Client: How can a small helical binder grip a sheet of mostly small or nonpolar side chains, edged with polar ones, where burial must pay for the water displaced? My target is a SUKH-3 immunity protein from a Propionibacteriales toxin-antitoxin system.

Target sequence: MELMELTATELVERFHLAGCVWIDPPLRREELEYLTAFTESRRWRRPGGPYAVPDNPLAECLDPALDLALYTTPPAGQPSVYCPWTPARAGHALALRQDVAGGHGVPPHEVAAWLAYLRDHFLRPGALAAQSNEPAFAGFGFDHVLQGAAAVCSEWTGLVTVLQVEANDITVLTFGRHAPTGRA

Starting minibinder: SKELRKLRKKLVKKELKLAKKIMKIAEEIGANADDEGATYKKFKKKLKERRKVAAQIMEVEAQIDEVDAQ

Predicted complex (target, then binder):
Amino acid sequence: MELMELTATELVERFHLAGCVWIDPPLRREELEYLTAFTESRRWRRPGGPYAVPDNPLAECLDPALDLALYTTPPAGQPSVYCPWTPARAGHALALRQDVAGGHGVPPHEVAAWLAYLRDHFLRPGALAAQSNEPAFAGFGFDHVLQGAAAVCSEWTGLVTVLQVEANDITVLTFGRHAPTGRA
Amino acid sequence: SKELRKLRKKLVKKELKLAKKIMKIAEEIGANADDEGATYKKFKKKLKERRKVAAQIMEVEAQIDEVDAQ
């Protein structure tokens, strides 16, 4: 049992997340409140659609009518059930949450995909939430430009993936990746 | 091609060292928002250094492939 437990723990890949992406102009109060609730809640197929946020997230997991298949499934277009980003610095930035997924972090493609989702749905000019007509977005400006950087390190491989964000353009670069010597 | 493979290994080791430095700078960016202007410039400088090393690795790999192809 102890050997099996050590082997299983060592096979769970862990990622160290670092960096920050600035938001210009900063989030408005309504944007900050909604995006904090959105990013810090589990993203599952809850009633109310892909943008729904819970009133009481702890009560959701205790609900006897909870459909566990839906609870483990992100809404269409959302990369996973945990968003690693959250607003920070009074809405001036998006910060990375190392405590996401029980402290394991998330892989770099999810970090990038979640940033792109937030940009494309809630932040940039032409964002998709502007077309939803939901009252939650009435105070949104859809006028933000993201600038910054993040890095994600695999604790298994030591590979470091970088997100460079320039004027809303997200570029993903991986360091330490090498062709095997046996490639033919 | 033995010398080319040695050069590639040296360049890969340099890229790994840059990856560690870039990770450390990203941690500084996340920890010190009021320094993001200067710290972000340092990050971009290290990314520029990484791009140069990556280009050198690609050039060496192309030379190895050319020699191995006969």
């Amino acid at each position: 049992m102890e050997l099996m437990e050590l082997t299983a723990t060592e096979l769970v890949e862990r990622f160290h997340l670092a960096g920050c992406v600035w938001i210009d102009p900063p989030l408005r109060r309504e944007e900050l409140e909604y995006l904090t609730a959105f990013t810090e809640s589990r993203r599952w197929r809850r009633p109310g659609g892909p943008y729904a946020v819970p009133d009481n997230p702890l009560a959701e997991c205790l609900d006897p009518a909870l459909d566990l298949a839906l609870y483990t499934t992100p809404p269409a277009g959302q990369p996973s059930v945990y968003c690693p980003w959250t607003p920070a610095r009074a809405g001036h930035a998006l910060a990375l949450r190392q405590d996401v997924a029980g402290g394991h972090g998330v892989p770099p493609h999810e970090v990038a995909a979640w940033l792109a989702y937030l940009r494309d749905h809630f932040l940039r000019p032409g964002a998709l939430a502007a077309q939803s007509n939901e009252p939650a977005f009435a105070g949104f400006g859809f006028d933000h430009v993201l600038q910054g950087a993040a890095a994600v390190c695999s604790e298994w491989t030591g590979l470091v993936t970088v997100l460079q964000v320039e004027a809303n353009d997200i570029t993903v670069l991986t360091f330490g990746r090498h062709a095997p010597t046996g490639r033919a | 091609s033995k010398e080319l493979r040695k050069l590639r290994k040296k360049l890969v080791k340099k890229e790994l060292k840059l990856a560690k430095k870039i990770m450390k700078i990203a941690e500084e960016i996340g920890a010190n928002a009021d320094d993001e202007g200067a710290t972000y410039k340092k990050f971009k400088k290290k990314l520029k250094e990484r791009r140069k090393v990556a280009a050198q690795i690609m050039e060496v790999e192309a030379q190895i492939d050319e020699v191995d192809a006969q």

Consultant: It needs side chains that match the surface, and partners for any polar groups it buries. All structures and binding outcomes here are computed, not measured.

Client: Is the A19S+E36T+F43R variant worth synthesizing for tighter binding?

Consultant: No, it is predicted to bind far worse than the start, with no reliable docked position. Originally, binder Ala19 rests on target Val160 and Phe175, binder Phe43 covers target Ala149 and Val162, and binder Glu36 only grazes target Trp22. Putting a hydroxyl and a charge against nonpolar surface may be costly, but the changes cannot be judged separately.

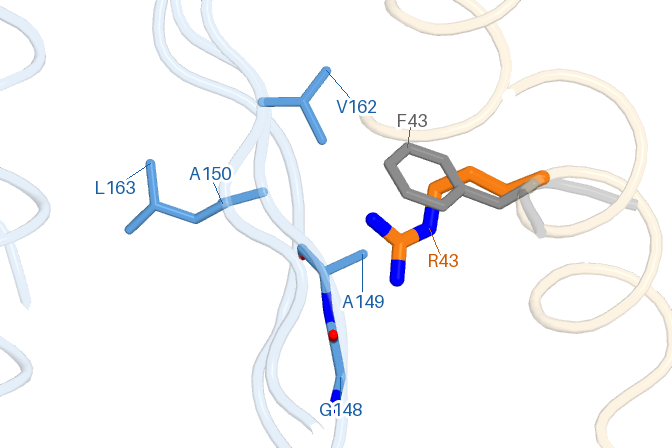
F43R, laid onto the earlier pose near target Gly148, Ala149 and Val162, with the old side chain gray, the new one orange and target residues blue. Only one of the repeated predictions is pictured each time, with dashes for its possible hydrogen bonds; the discussion ignores those that don't recur across predictions.

Client: Does F43T help or hurt?

Consultant: It helps, by prediction, and becomes the current lead. The binder shifts, and Thr43, on its second helix, meets target Trp22 instead of Ala149 and Val162. Binder Glu15 gains a hydrogen bond to the backbone of target His178, while binder Gly30 loses its bond to target Arg89. Removing the bulky ring may let the helices settle more favourably.

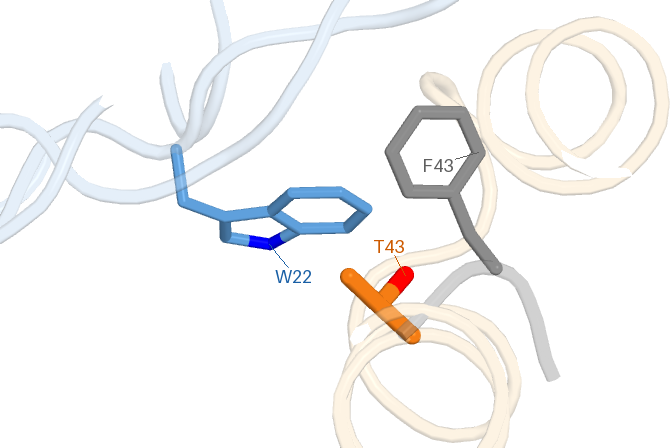
F43T beside target Trp22, with the old binder laid onto the new pose.

Client: What does R8I+A54Y+E61I do to affinity?

Consultant: It sharply reduces predicted affinity, leaving the placement uncertain. In the current lead, binder Arg8 hardly reaches target His178, while binder Ala54 and Glu61 lie against target Phe175. Glu61 also contacts His178 and hydrogen-bonds to the target's Gly176 backbone. Isoleucine cannot make that bond, and tyrosine may crowd Phe175, though neither effect is isolated.

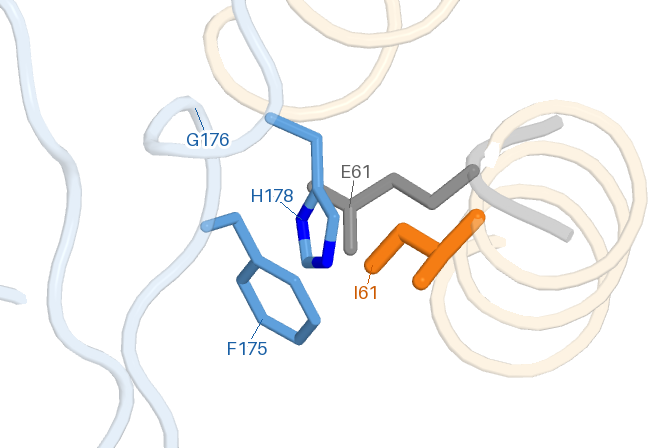
E61I near target Phe175, Gly176 and His178.

Client: Does E15D reduce binding?

Consultant: Yes, greatly in the model, which finds no dependable complex. From the first helix, binder Glu15 lies along target Gly176 and His178, hydrogen-bonding to both the backbone and side chain of the histidine. Aspartate keeps the charge but is one carbon shorter, so reach probably matters.

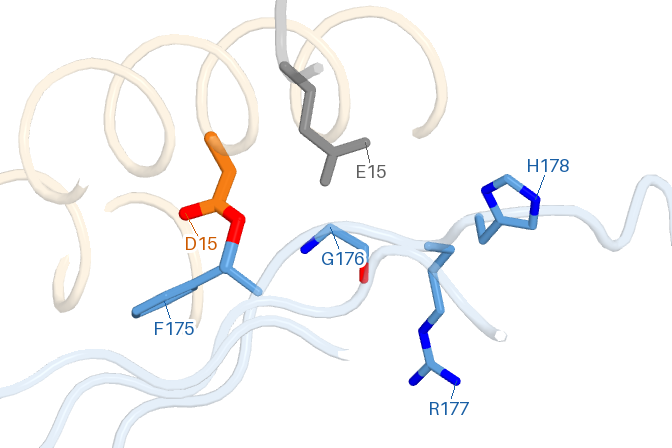
E15D beside the target stretch from Phe175 to His178.

Client: Would the binder bind better or worse after I64L?

Consultant: Far worse, the prediction says, with no convincing fit. Binder Ile64, late in the second helix, sits against target His178. Leucine is the same size but branches farther from the backbone, which may spoil that packing. The contacts alone hardly explain so large a drop.

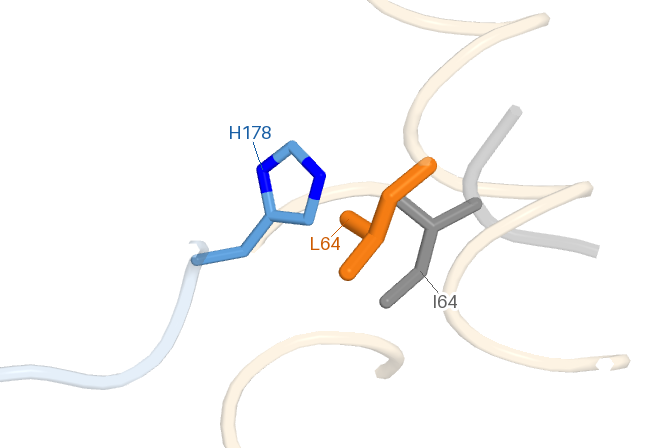
I64L next to target His178.

Client: Comment on whether V12I favours or disfavours binding.

Consultant: It strongly disfavours predicted binding. Binder Val12 touches target His178, and isoleucine keeps that contact while also reaching target Ala179. However, binder Glu15 loses its hydrogen bond to the His178 backbone. The extra carbon may nudge the loop away, trading a well-aligned bond for a little packing.

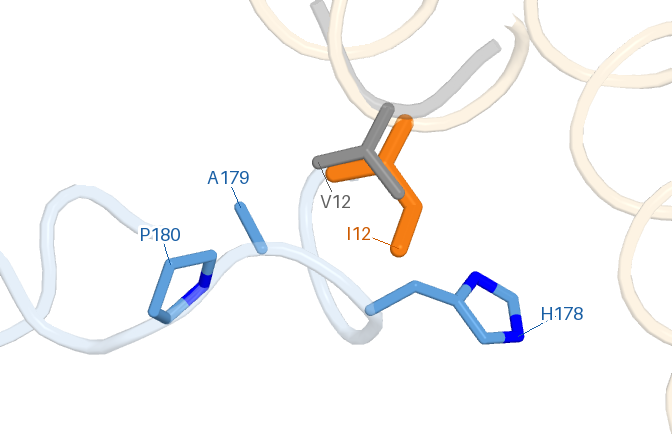
V12I near target His178, Ala179 and Pro180.

Client: Is A19D worth making?

Consultant: No, it is expected to bind far worse, and no trustworthy arrangement emerges. Binder Ala19 faces target Val160, where a carboxylate would probably shed water without finding a partner. The earlier serine variant fits a preference for a nonpolar residue here, though it carried other changes.

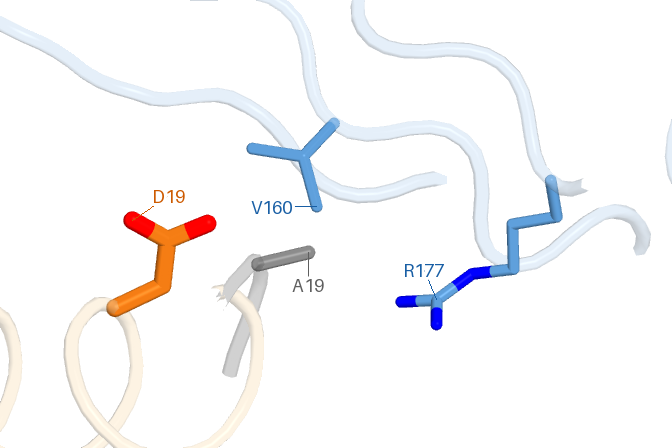
A19D, laid onto the earlier pose near target Val160 and Arg177.

Client: Does A54P help or hurt?

Consultant: Neither; predicted binding is about the same, so the current lead stays. Proline lies on target Phe175 as alanine does. Binder Ile22 gains packing on target Val162 and Phe175, and binder Leu47 on target Trp22, while binder Arg50 lets go of target Gln164. Proline usually strains a helix, but here gains and losses may cancel.

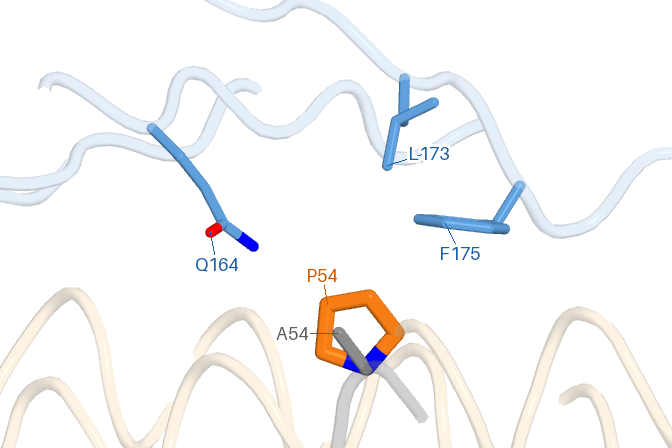
A54P with target Gln164, Leu173 and Phe175.

Client: What happens to affinity with M23A+A33E+D34S?

Consultant: Computed affinity falls steeply, and the docking becomes unreliable. Binder Met23 spans target His16, Ala151, Cys153 and Val160, a patch alanine is too short to cover. Binder Ala33 rests on target Cys20, where glutamate may be unwelcome, and binder Asp34 just brushes target Arg89. Lost packing is a plausible cause, but the blame could be shared.

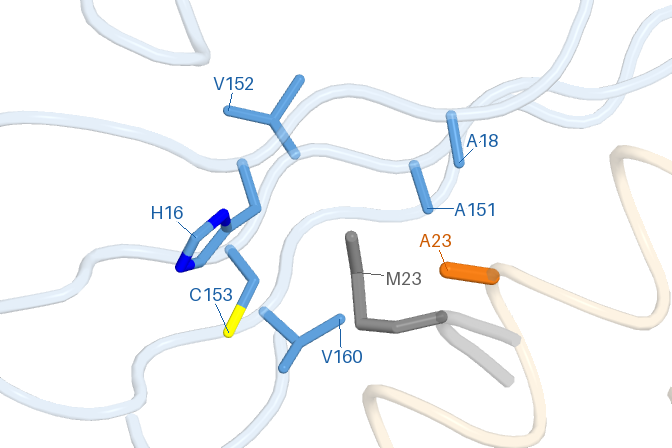
M23A over target His16, Ala151, Cys153 and Val160.

Client: Does L16E+I22L+L47F weaken binding?

Consultant: Yes, severely by prediction, with no credible bound position. In the current lead, binder Leu16 has no lasting contact, binder Ile22 meets target Val160, and binder Leu47 lies over target Gly148 and Ala149. Those tiny residues let the helix come close, so phenylalanine might prop it away, although the other changes could equally matter.

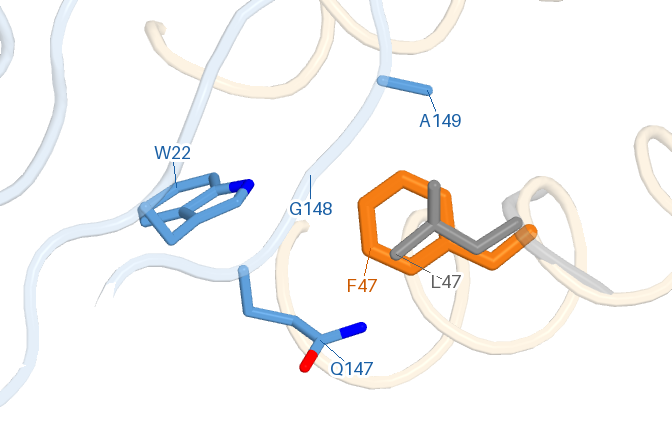
L47F near target Trp22, Gln147, Gly148 and Ala149.

Client: Is binding better or worse after I29F?

Consultant: Much worse in the model, which cannot place the binder with confidence. Binder Ile29 fits against target Gly19 and Cys20, where a loop joins a strand. Phenylalanine is also hydrophobic, so its larger, rigid shape is the likelier problem.

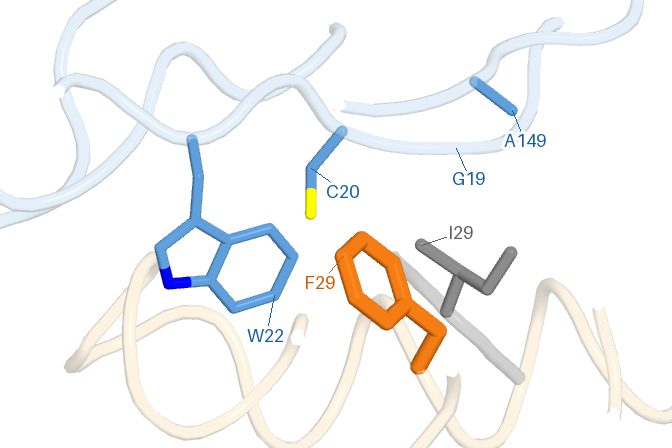
I29F, laid onto the earlier pose near target Gly19, Cys20 and Trp22.

Client: Does E36R favour or disfavour binding?

Consultant: It heavily disfavours binding as modelled, and no clear docking remains. Binder Glu36 sits in the loop between the helices without a persistent target contact, so the contacts do not explain this result.

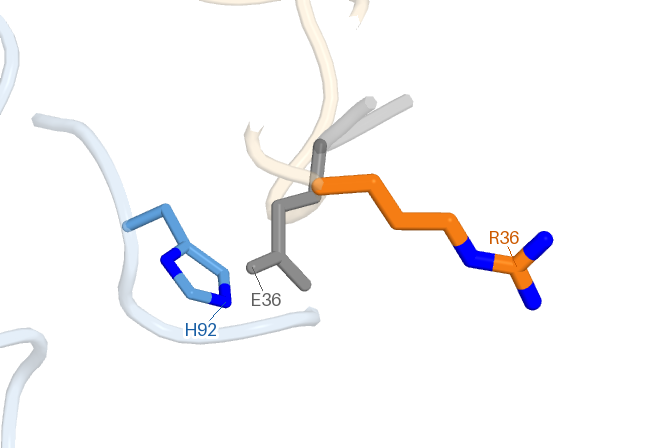
E36R, laid onto the earlier pose near target His92.

Client: Would R50Q be worth synthesizing?

Consultant: Likely yes; it is predicted to bind better and becomes the current lead. Binder Arg50 lies on target Val162 and Gln164, hydrogen-bonding to the latter, whereas glutamine only skims target Ala149 and Val162. Binder Ala33 gains a backbone hydrogen bond to target His92. Removing a long, charged group from mostly nonpolar surface may outweigh the lost bond.

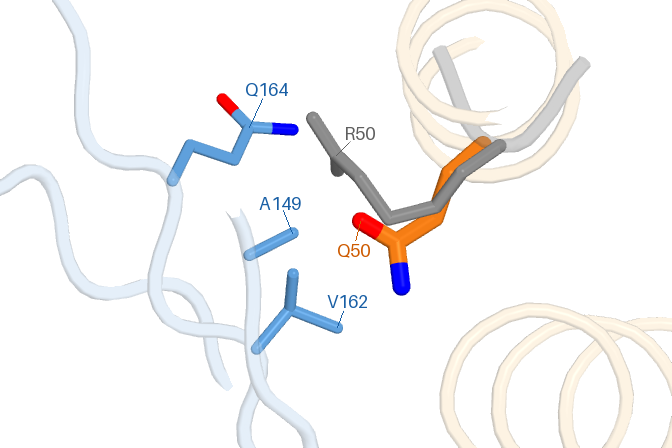
R50Q near target Ala149, Val162 and Gln164.

Client: Does L16K+Y40R+Q50L help or hurt?

Consultant: It helps predicted binding, and all the changes carry forward. Binder Lys16 reaches target Ala179, where leucine had no regular partner. Binder Tyr40 was hydrogen-bonded to target Gln147; arginine instead lies on target Trp22 and forms a salt bridge with target Asp24. Binder Leu50 settles onto target Ala149 and Gln164. Elsewhere, binder Asp34 bonds to the target's Arg89 backbone, while the bond to His92 disappears. Charge pairing and nonpolar packing could both contribute.

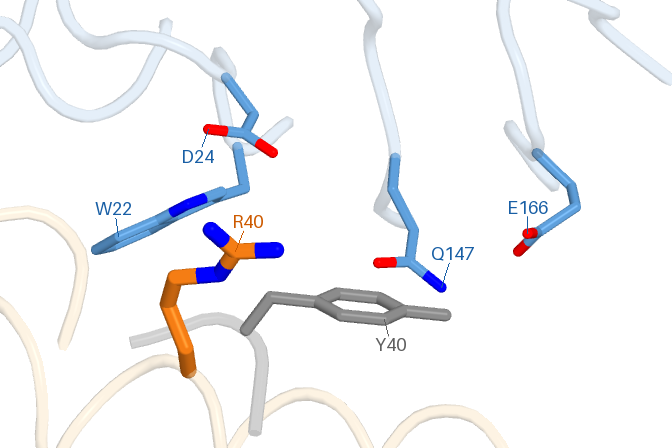
Y40R among target Trp22, Asp24, Gln147 and Glu166.

Client: What does N32L+D34Y+T43L do to affinity?

Consultant: It raises predicted affinity, making this the current lead. Binder Tyr34 gives up aspartate's bond to the target's Arg89 backbone and rests on target Ala95. Binder Leu43 engages target Trp22, which threonine had stopped touching consistently. Binder Leu32 grazes Trp22 and Arg89, where asparagine had no stable contact. Binder Asp35 and Ala38 gain backbone hydrogen bonds with Arg89, and Ala38 also meets Trp22. Better enclosure of that tryptophan may help, but no single change can claim the credit.

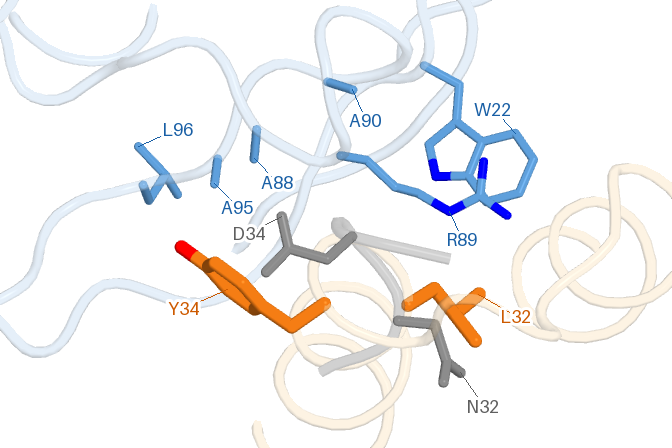
D34Y and N32L near target Trp22, Arg89 and Ala95.

Client: Does M23Q+E36K+A54G reduce binding?

Consultant: No, predicted binding roughly holds, and the current lead stays. Binder Gln23 keeps methionine's contacts with target Cys153 and Val160 but loses His16 and Ala151; binder Glu27 picks up packing on His16, perhaps compensating. Binder Lys36 skims target Arg89 as glutamate does, and binder Gly54 has less contact with target Phe175 than alanine. Since lysine is tolerated here, positive charge alone seems a poor explanation for E36R, although the surrounding design differs.

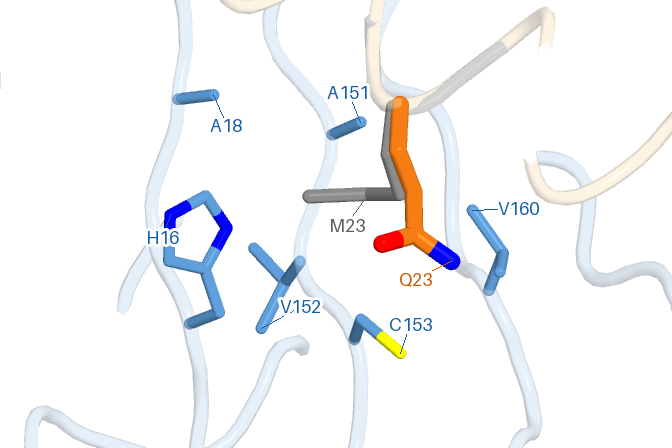
M23Q over target His16, Ala151, Cys153 and Val160.

Client: Which design is best overall?

Consultant: The one carrying L16K+N32L+D34Y+Y40R+F43L+R50L relative to the start. It is predicted to bind far better, with a confidently modelled interface.

Final sequence: SKELRKLRKKLVKKEKKLAKKIMKIAEEIGALAYDEGATRKKLKKKLKELRKVAAQIMEVEAQIDEVDAQ

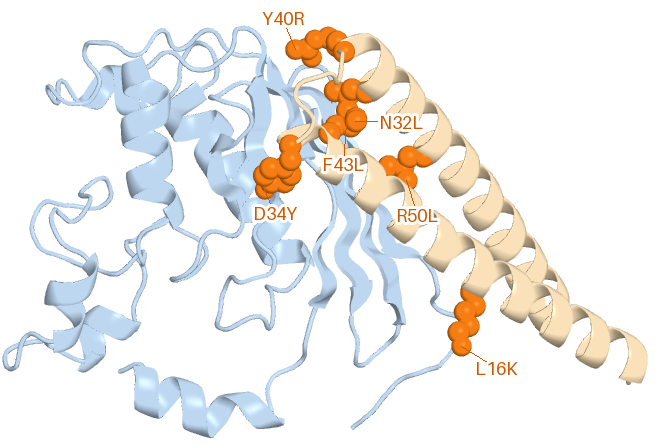
The whole final complex, with the target pale blue, the binder pale orange and side chains that differ from the start as orange spheres.

Client: So what does this target want from a binder?

Consultant: At the target loop around His178, the predictions favour precise shapes: binder Glu15 for hydrogen bonding, with Val12 and Ile64 for packing. Even conservative replacements fare badly. Binder Glu61 and Asp65 add salt bridges to target Arg177.

Across the sheet, they favour small to medium nonpolar side chains: binder Ala19, Ile22, Ala26, Ile29 and Leu47, with Ala54, Ile57 and Met58 around target Phe175. Binder position 23 seems to need length, as methionine or glutamine provides, while position 54 tolerates compact alternatives.

Around target Trp22, the favoured combination is binder Leu43 and Ala38 on the ring, Arg40 near target Asp24, Tyr34 on target Ala95, and loop backbone bonds to target Arg89, though their individual contributions are unresolved.

The predictions argue against charge at binder position 19, arginine at 36 or 50, phenylalanine at 29 or 43, and any extra packing that costs Glu15 its backbone bond to target His178.